Side-chain substitutions in an antibody Fv against a SnoaL-like protein

The site on this SnoaL-like protein from Actinomycetes mixes acidic side chains, small nonpolar patches and a glycine-containing loop. A binder must cover the nonpolar surface while compensating the polar groups that it removes from water. All structures and binding changes described here are computed predictions, not observations.

Target: MNQPTHSVTDRALGAEIAYAIAAQDAEALRRVLSTPVTFRAVTPRRFWDAETAVGAVDIILGTWFGPDKQVTEMTSLATDSVGDVKKVSYRLSVELESGPSVIEQVIYYAETDGQITDLRLVCSGFRPS

Starting Fv: VH: QVQLVQSGGGVVQPGRSLKLSCLASGYTYKWFYLNWVKQRPGRGLEWIGRILIINDIIHYNQDFKDRFTISRDKSKNTLYLQMNSLRPEDTAVYYCARQAKKGFEDWGQGTLVTVSS VL: DIQMTQSPSTLSASVGDRVTITCKASENITKFLSWYQQKPGKAPKLLIYGASNLQTGVPSRFSGSGSGTDFTLTISSLQPDDFATYYCGQNWSSPLTFGQGTKVEVK

Computed backbone of the complex, before any changes:
Amino acid sequence: MNQPTHSVTDRALGAEIAYAIAAQDAEALRRVLSTPVTFRAVTPRRFWDAETAVGAVDIILGTWFGPDKQVTEMTSLATDSVGDVKKVSYRLSVELESGPSVIEQVIYYAETDGQITDLRLVCSGFRPS
Amino acid sequence: QVQLVQSGGGVVQPGRSLKLSCLASGYTYKWFYLNWVKQRPGRGLEWIGRILIINDIIHYNQDFKDRFTISRDKSKNTLYLQMNSLRPEDTAVYYCARQAKKGFEDWGQGTLVTVSS
Amino acid sequence: DIQMTQSPSTLSASVGDRVTITCKASENITKFLSWYQQKPGKAPKLLIYGASNLQTGVPSRFSGSGSGTDFTLTISSLQPDDFATYYCGQNWSSPLTFGQGTKVEVK
């Protein structure tokens, strides 16, 4: 048989990044990002940037979904493409010290050799729920 | 309140096998790893491996991968460590531990395994 | 593999002393470091997470600091309940690794 064998666990990198963020898993998140990477994000009042996987993970899991926050649910996950640009969006329920919240992020990205090389993110910010 | 209740230890002869259990309860979300951690008498902590509860992805310390297998029964919320070809240096307390964003947040009571003739 | 090196291995102290334990990672782990306390016959207990955040229920005399490769656990005024072995552990990269431990014992 000459057909390639694919694992049931093969997934789009967008879904992998969403699951890594939901699990607040630094190693998993770092694994899907290249170094160098172009990481650019917009939250309600701030722009964020990084040029390395370590820097991007520090923003995402050190600041946004840091140790004072608990992701409790992923209520939506969608992947798509716009031409050669890949897209993932997800909605997370998150417990903050101030109470339960919801947050949505949308990511457009490019990939090479199984890693994300360019990542552009728009974030809703944490919203009371 | 998260609880991890361990069982399955004992005294076994070299070359035999043993299966440890860890029953997990009291969690309200599944975004964490369950881990096995070994501690030999008078020694530090050594990570064996883990399983991510939401999707069952398993990671191993390569030092243990050839003889130890991690598995889980979803219906019983029970984590297992299958230990094969046991040696005297496997004599230790084995902990299951829940790992999330803070590190190892909850620990089982430990299970003693003694491997001797 | 990320090696975690604690110093000192053993520390003799009296009640009331300020105790400082250090932990060095062999590579940058940002702030993905936790501190654990273990008493004989008991499982480890989480004290500090994210290098500097105090776990719920842990006395305020415990504090942590550091980022990158160099981390410190401080007990501002040692109490009788604090004689134990302390471990740092990194939650940054597999294999997950711990320092070799620091035993804090009665002087």

HC and LC denote the binder's heavy and light chains, each numbered sequentially. The working design is the highest-ranked sequence so far and the parent of each new variant.

HC Tyr29Phe + LC Phe32Tyr + LC Ser93Arg + LC Ser94Asp ranks far lower than the starting design. Originally, HC Tyr29 hydrogen-bonds to target Gln70, LC Phe32 lies against target Ala26, and LC Ser93 and Ser94 hydrogen-bond to target Arg30 and Glu27, respectively. The variant has no reliable pose. Both serine replacements put like charges together, a plausible but unisolated cause.

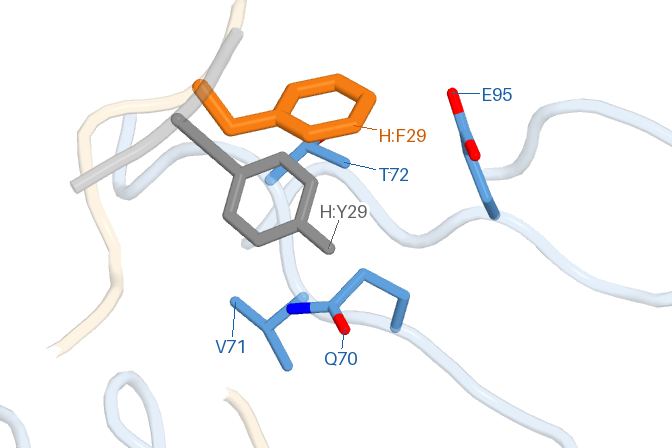
HC Tyr29Phe near target Gln70, Val71, Thr72 and Glu95, with the old side chain gray, the new one orange and target residues blue. Here and below, any dashes link polar atoms that lie close in one sampled model; the text follows the consensus of the predictions, so the two can differ.

With HC Leu52Trp + LC Phe32Asp, predicted affinity is much lower. HC Leu52, in CDR-H2, only grazes target Ala23, and tryptophan may be too bulky there. Aspartate replaces the ring covering target Ala26 with a charge near an acidic surface. The new contacts cannot be placed with confidence.

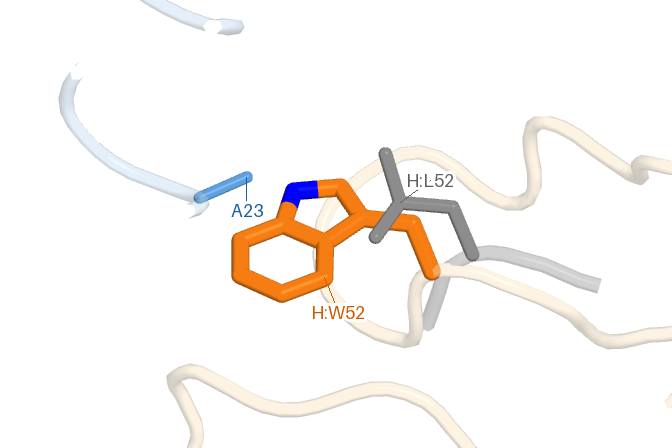
HC Leu52Trp beside target Ala23.

HC Arg50Tyr + HC Lys101Tyr also ranks much worse, again without a dependable pose. HC Arg50 forms a salt bridge with target Glu27, while HC Lys101, in CDR-H3, rests on target Gln24, Pro67 and Lys69 and hydrogen-bonds to Gln70. Losing both positive charges probably weakens attraction to the acidic site.

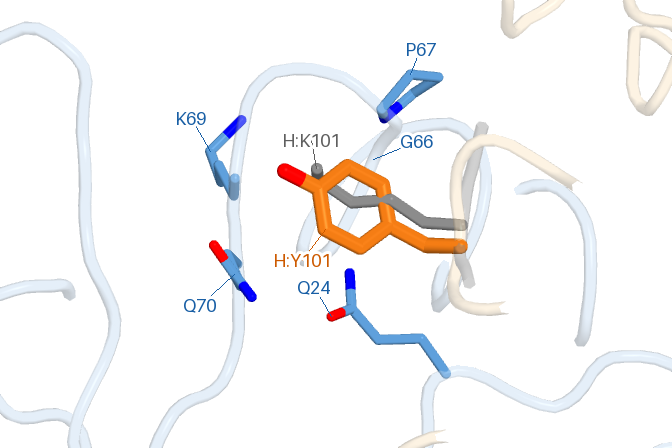
HC Lys101Tyr with target Gln24, Gly66, Pro67, Lys69 and Gln70.

The modelled interaction gets far weaker with LC Phe32Arg + LC Tyr49Ser. The original rings cover target Ala26 and Pro67, respectively, and neither a charged chain nor a small hydroxyl seems suited to that role. The pose is too uncertain to test this explanation.

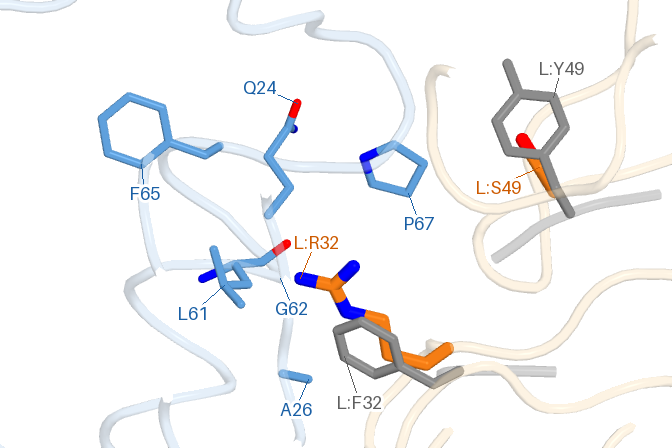
LC Phe32Arg + LC Tyr49Ser with target Gln24, Ala26, Leu61, Gly62, Phe65 and Pro67.

HC Trp31Phe ranks higher and becomes the working design. In CDR-H1, tryptophan contacts target Tyr19, Ala22, Ala23, Thr72 and Met74. Phenylalanine gives up Tyr19 but adds Val71 and Glu73, suggesting that the smaller ring settles more closely against the target strand. HC Arg50 also gains a salt bridge to target Asp25 and HC Tyr29 a hydrogen bond to target Glu95, while LC Ser94 trades a hydrogen bond to target Glu27 for packing.

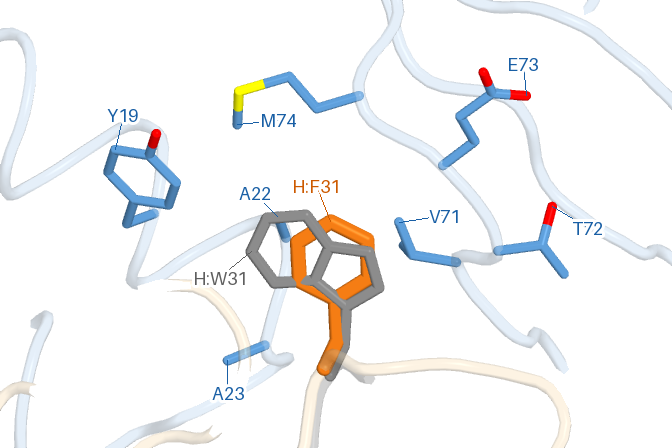
HC Trp31Phe with target Tyr19, Ala22, Ala23 and Val71 through Met74.

Predicted affinity is higher with HC Ala100Thr + HC Lys101Arg, and both are carried forward. Neither residue at HC 100 makes a steady target contact. Arginine keeps the lysine's hydrogen bond to target Gln70 and adds bonds to the backbone of Pro67 and Lys69, as suits a guanidinium group with several donors. The pose shifts, restoring hydrogen bonds from HC Tyr29 to target Gln70 and from LC Ser94 to target Glu27. Arginine is the likelier contributor, although it is not tested alone.

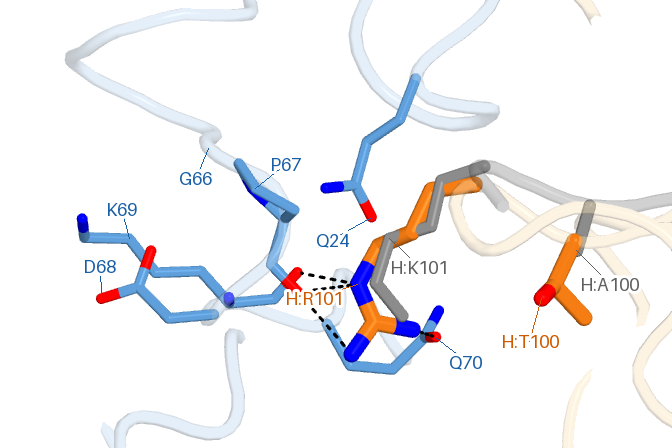
HC Ala100Thr + HC Lys101Arg with target Gln24 and Gly66 through Gln70.

HC Arg50Tyr + LC Gly50Pro ranks far below the working design. Tyrosine hydrogen-bonds to target Glu27 and Arg31, but the salt bridge to Glu27 is gone. LC 50 only brushes target Pro67 before and after, though proline could strain CDR-L2. Both variants containing HC Arg50Tyr fare poorly, which suggests that neutral hydrogen bonds do not replace this charge.

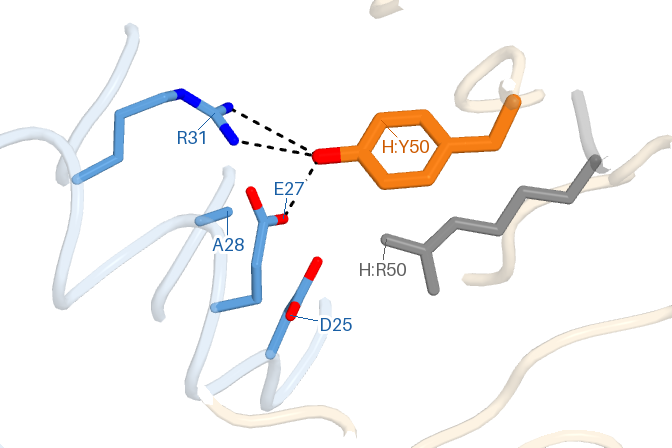
HC Arg50Tyr with target Asp25, Glu27, Ala28 and Arg31.

HC Phe31Trp + HC Ile57Val + HC Phe104Leu + LC Ser94Thr ranks better and is adopted in full. Tryptophan covers much the same surface as phenylalanine, which by now also reaches target Tyr19, but it loses Thr72 and makes a backbone hydrogen bond with Gln70. LC Thr94 preserves the serine's hydrogen bonds to target Glu27. HC 57 and 104 have no lasting target contact in either form. The contacts do not identify the source of the gain, so it does not establish that tryptophan beats phenylalanine.

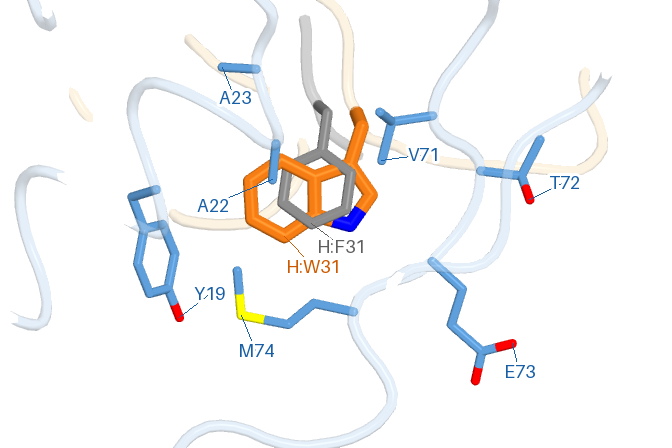
HC Phe31Trp with target Tyr19, Ala22, Ala23 and Val71 through Met74.

For HC Tyr29Gly + HC Arg101Tyr, the modelled interaction is much weaker. Glycine forfeits the tyrosine's hydrogen bond and packing at target Gln70 and scarcely reaches Thr72. In the working design, HC Arg101 now lies along target Gln24, Gly66 and Pro67 and bonds to the Leu61 backbone. Tyrosine keeps that packing and bonds instead to the Pro67 and Lys69 backbone. The lost charge or a more flexible CDR-H1 may account for the decline.

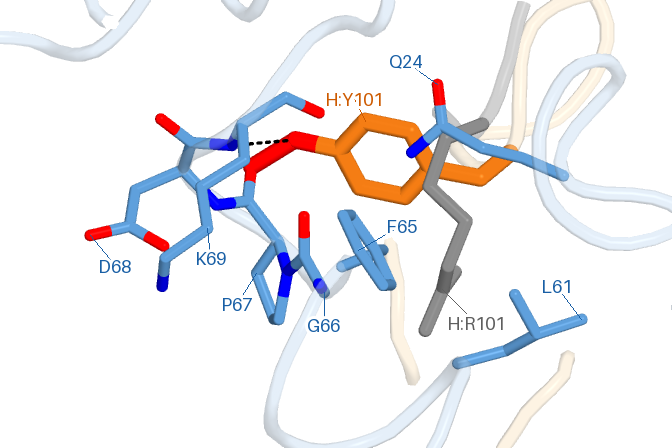
HC Arg101Tyr with target Gln24, Leu61 and Phe65 through Lys69.

HC Tyr33Glu + HC Thr100Arg ranks far worse. HC Tyr33 hydrogen-bonds to target Asp25, whereas glutamate finds no stable partner and is probably repelled. Arginine packs against and hydrogen-bonds to target Gln70, which threonine hardly reaches, and the pose shifts. These new contacts evidently do not compensate.

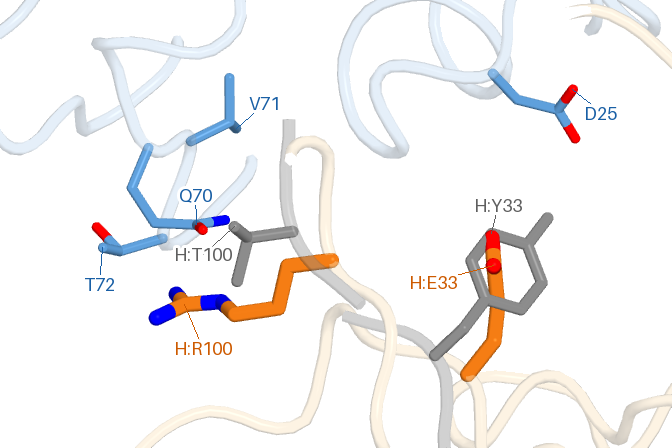
HC Tyr33Glu + HC Thr100Arg with target Asp25, Gln70, Val71 and Thr72.

Predicted affinity falls sharply with HC Tyr29Leu + LC Thr94Val. Leucine retains packing on target Gln70 and Thr72 but loses the hydrogen bond. Valine resembles threonine in shape but lacks its hydroxyl, and the bonds from this CDR-L3 position to target Glu27 disappear. The salt bridge between HC Arg50 and target Asp25 is also lost. Poorer pairing of these two carboxylates is a likely cost.

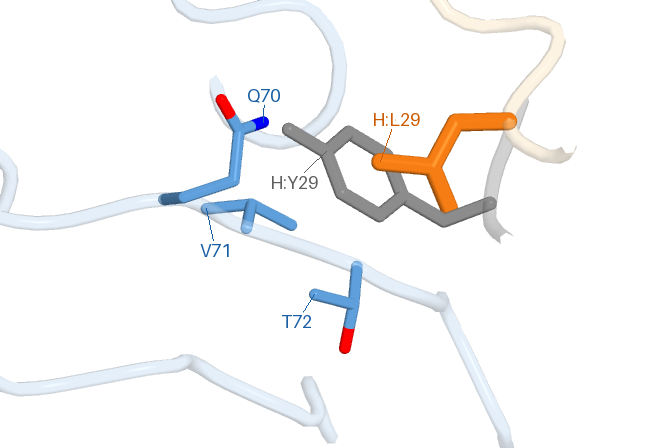
HC Tyr29Leu with target Gln70, Val71 and Thr72.

HC Trp31Tyr + HC Arg101Asn ranks much lower. Tyrosine keeps target Ala22, Ala23 and Glu73 and picks up Thr72, but loses Tyr19, Val71, Met74 and the backbone bond with Gln70. Its hydroxyl may fit poorly on a patch that accepts phenylalanine. Asparagine, shorter and uncharged, exchanges the arginine's bond to the target Leu61 backbone for bonds to the Gly66 and Lys69 backbone. Either substitution could be responsible.

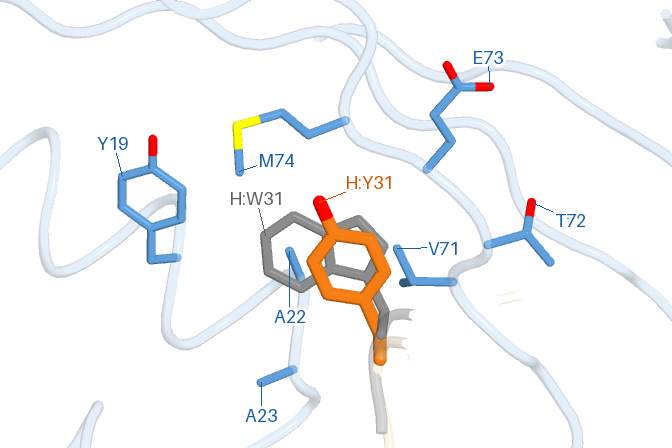
HC Trp31Tyr with target Tyr19, Ala22, Ala23 and Val71 through Met74.

With LC Lys31Asn + LC Asn91His, the modelled interaction gets stronger, and both enter the working design. LC Asn31 lightly touches target Gly62 and Pro67, where lysine has no steady contact, and LC 91 makes none before or after. Neighboring LC Thr30 gains packing on target Asp58. A subtle repositioning of CDR-L1 is possible, but the contacts explain little.

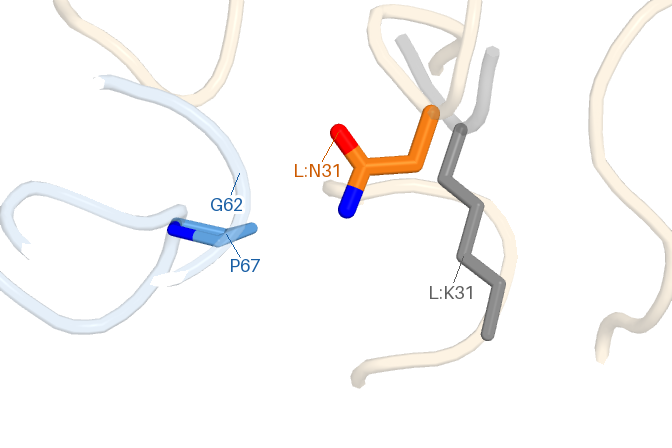
LC Lys31Asn beside target Gly62 and Pro67.

HC Tyr29Asn ranks about the same and is not retained. By this stage the tyrosine packs against target Gln70 and Thr72 without a hydrogen bond. Asparagine keeps only Thr72, and LC Tyr49 loses a hydrogen bond to target Asp68. The ring thus appears dispensable here, which cautions against blaming HC 29 for the earlier declines.

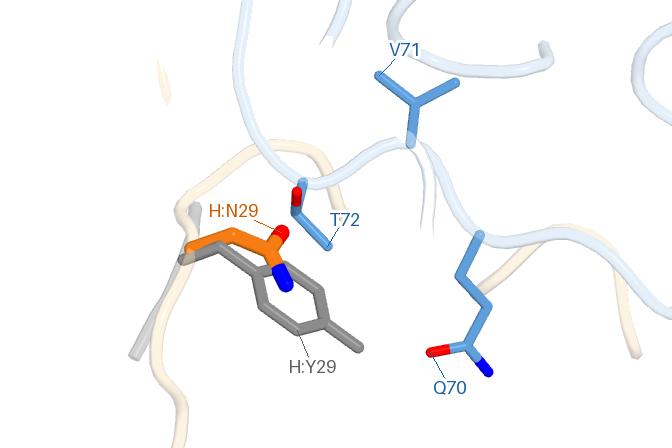
HC Tyr29Asn with target Gln70, Val71 and Thr72.

The best design overall carries HC Ile57Val + HC Ala100Thr + HC Lys101Arg + HC Phe104Leu + LC Lys31Asn + LC Asn91His + LC Ser94Thr, with HC 31 back at tryptophan. It ranks far higher than the start, and its interface is predicted with confidence.

Final Fv: VH: QVQLVQSGGGVVQPGRSLKLSCLASGYTYKWFYLNWVKQRPGRGLEWIGRILIINDVIHYNQDFKDRFTISRDKSKNTLYLQMNSLRPEDTAVYYCARQTRKGLEDWGQGTLVTVSS VL: DIQMTQSPSTLSASVGDRVTITCKASENITNFLSWYQQKPGKAPKLLIYGASNLQTGVPSRFSGSGSGTDFTLTISSLQPDDFATYYCGQHWSTPLTFGQGTKVEVK

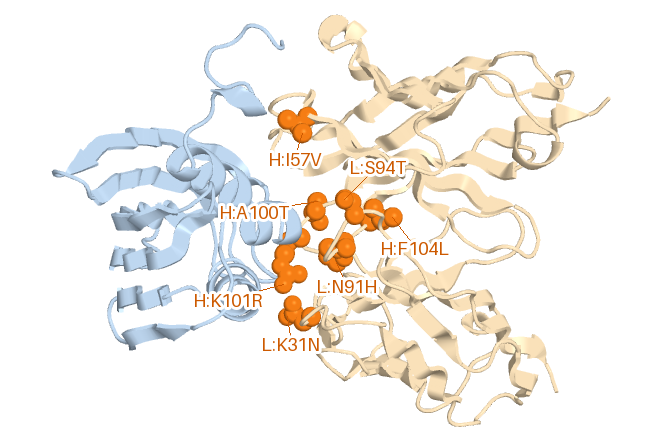
The final complex, with the target pale blue, the binder pale orange and side chains that differ from the start as orange spheres.

The predictions favor charged and hydrogen-bonding partners for the target's polar groups. Target Asp25 and Glu27 are served by a positive charge at HC 50 and hydroxyls at HC 33 and LC 94, and target Arg30 by LC Ser93. The loop around target Pro67 suits a long, positive donor at HC 101, preferably arginine.

The favored packing is aromatic: phenylalanine or tryptophan at HC 31 over target Ala22, Ala23 and Met74, LC Phe32 on target Ala26 and Leu61, and LC Tyr49 on target Pro67. LC Trp92, never varied, covers target Ala26, Arg30, Val54 and Val57. HC 29 tolerates asparagine. The changes to avoid, inferred from variants with several substitutions, are acidic residues facing target Asp25 or Glu27, loss of charge at HC 50 or 101, loss of the LC 94 hydroxyl, and charged or small polar replacements for the contacting LC rings.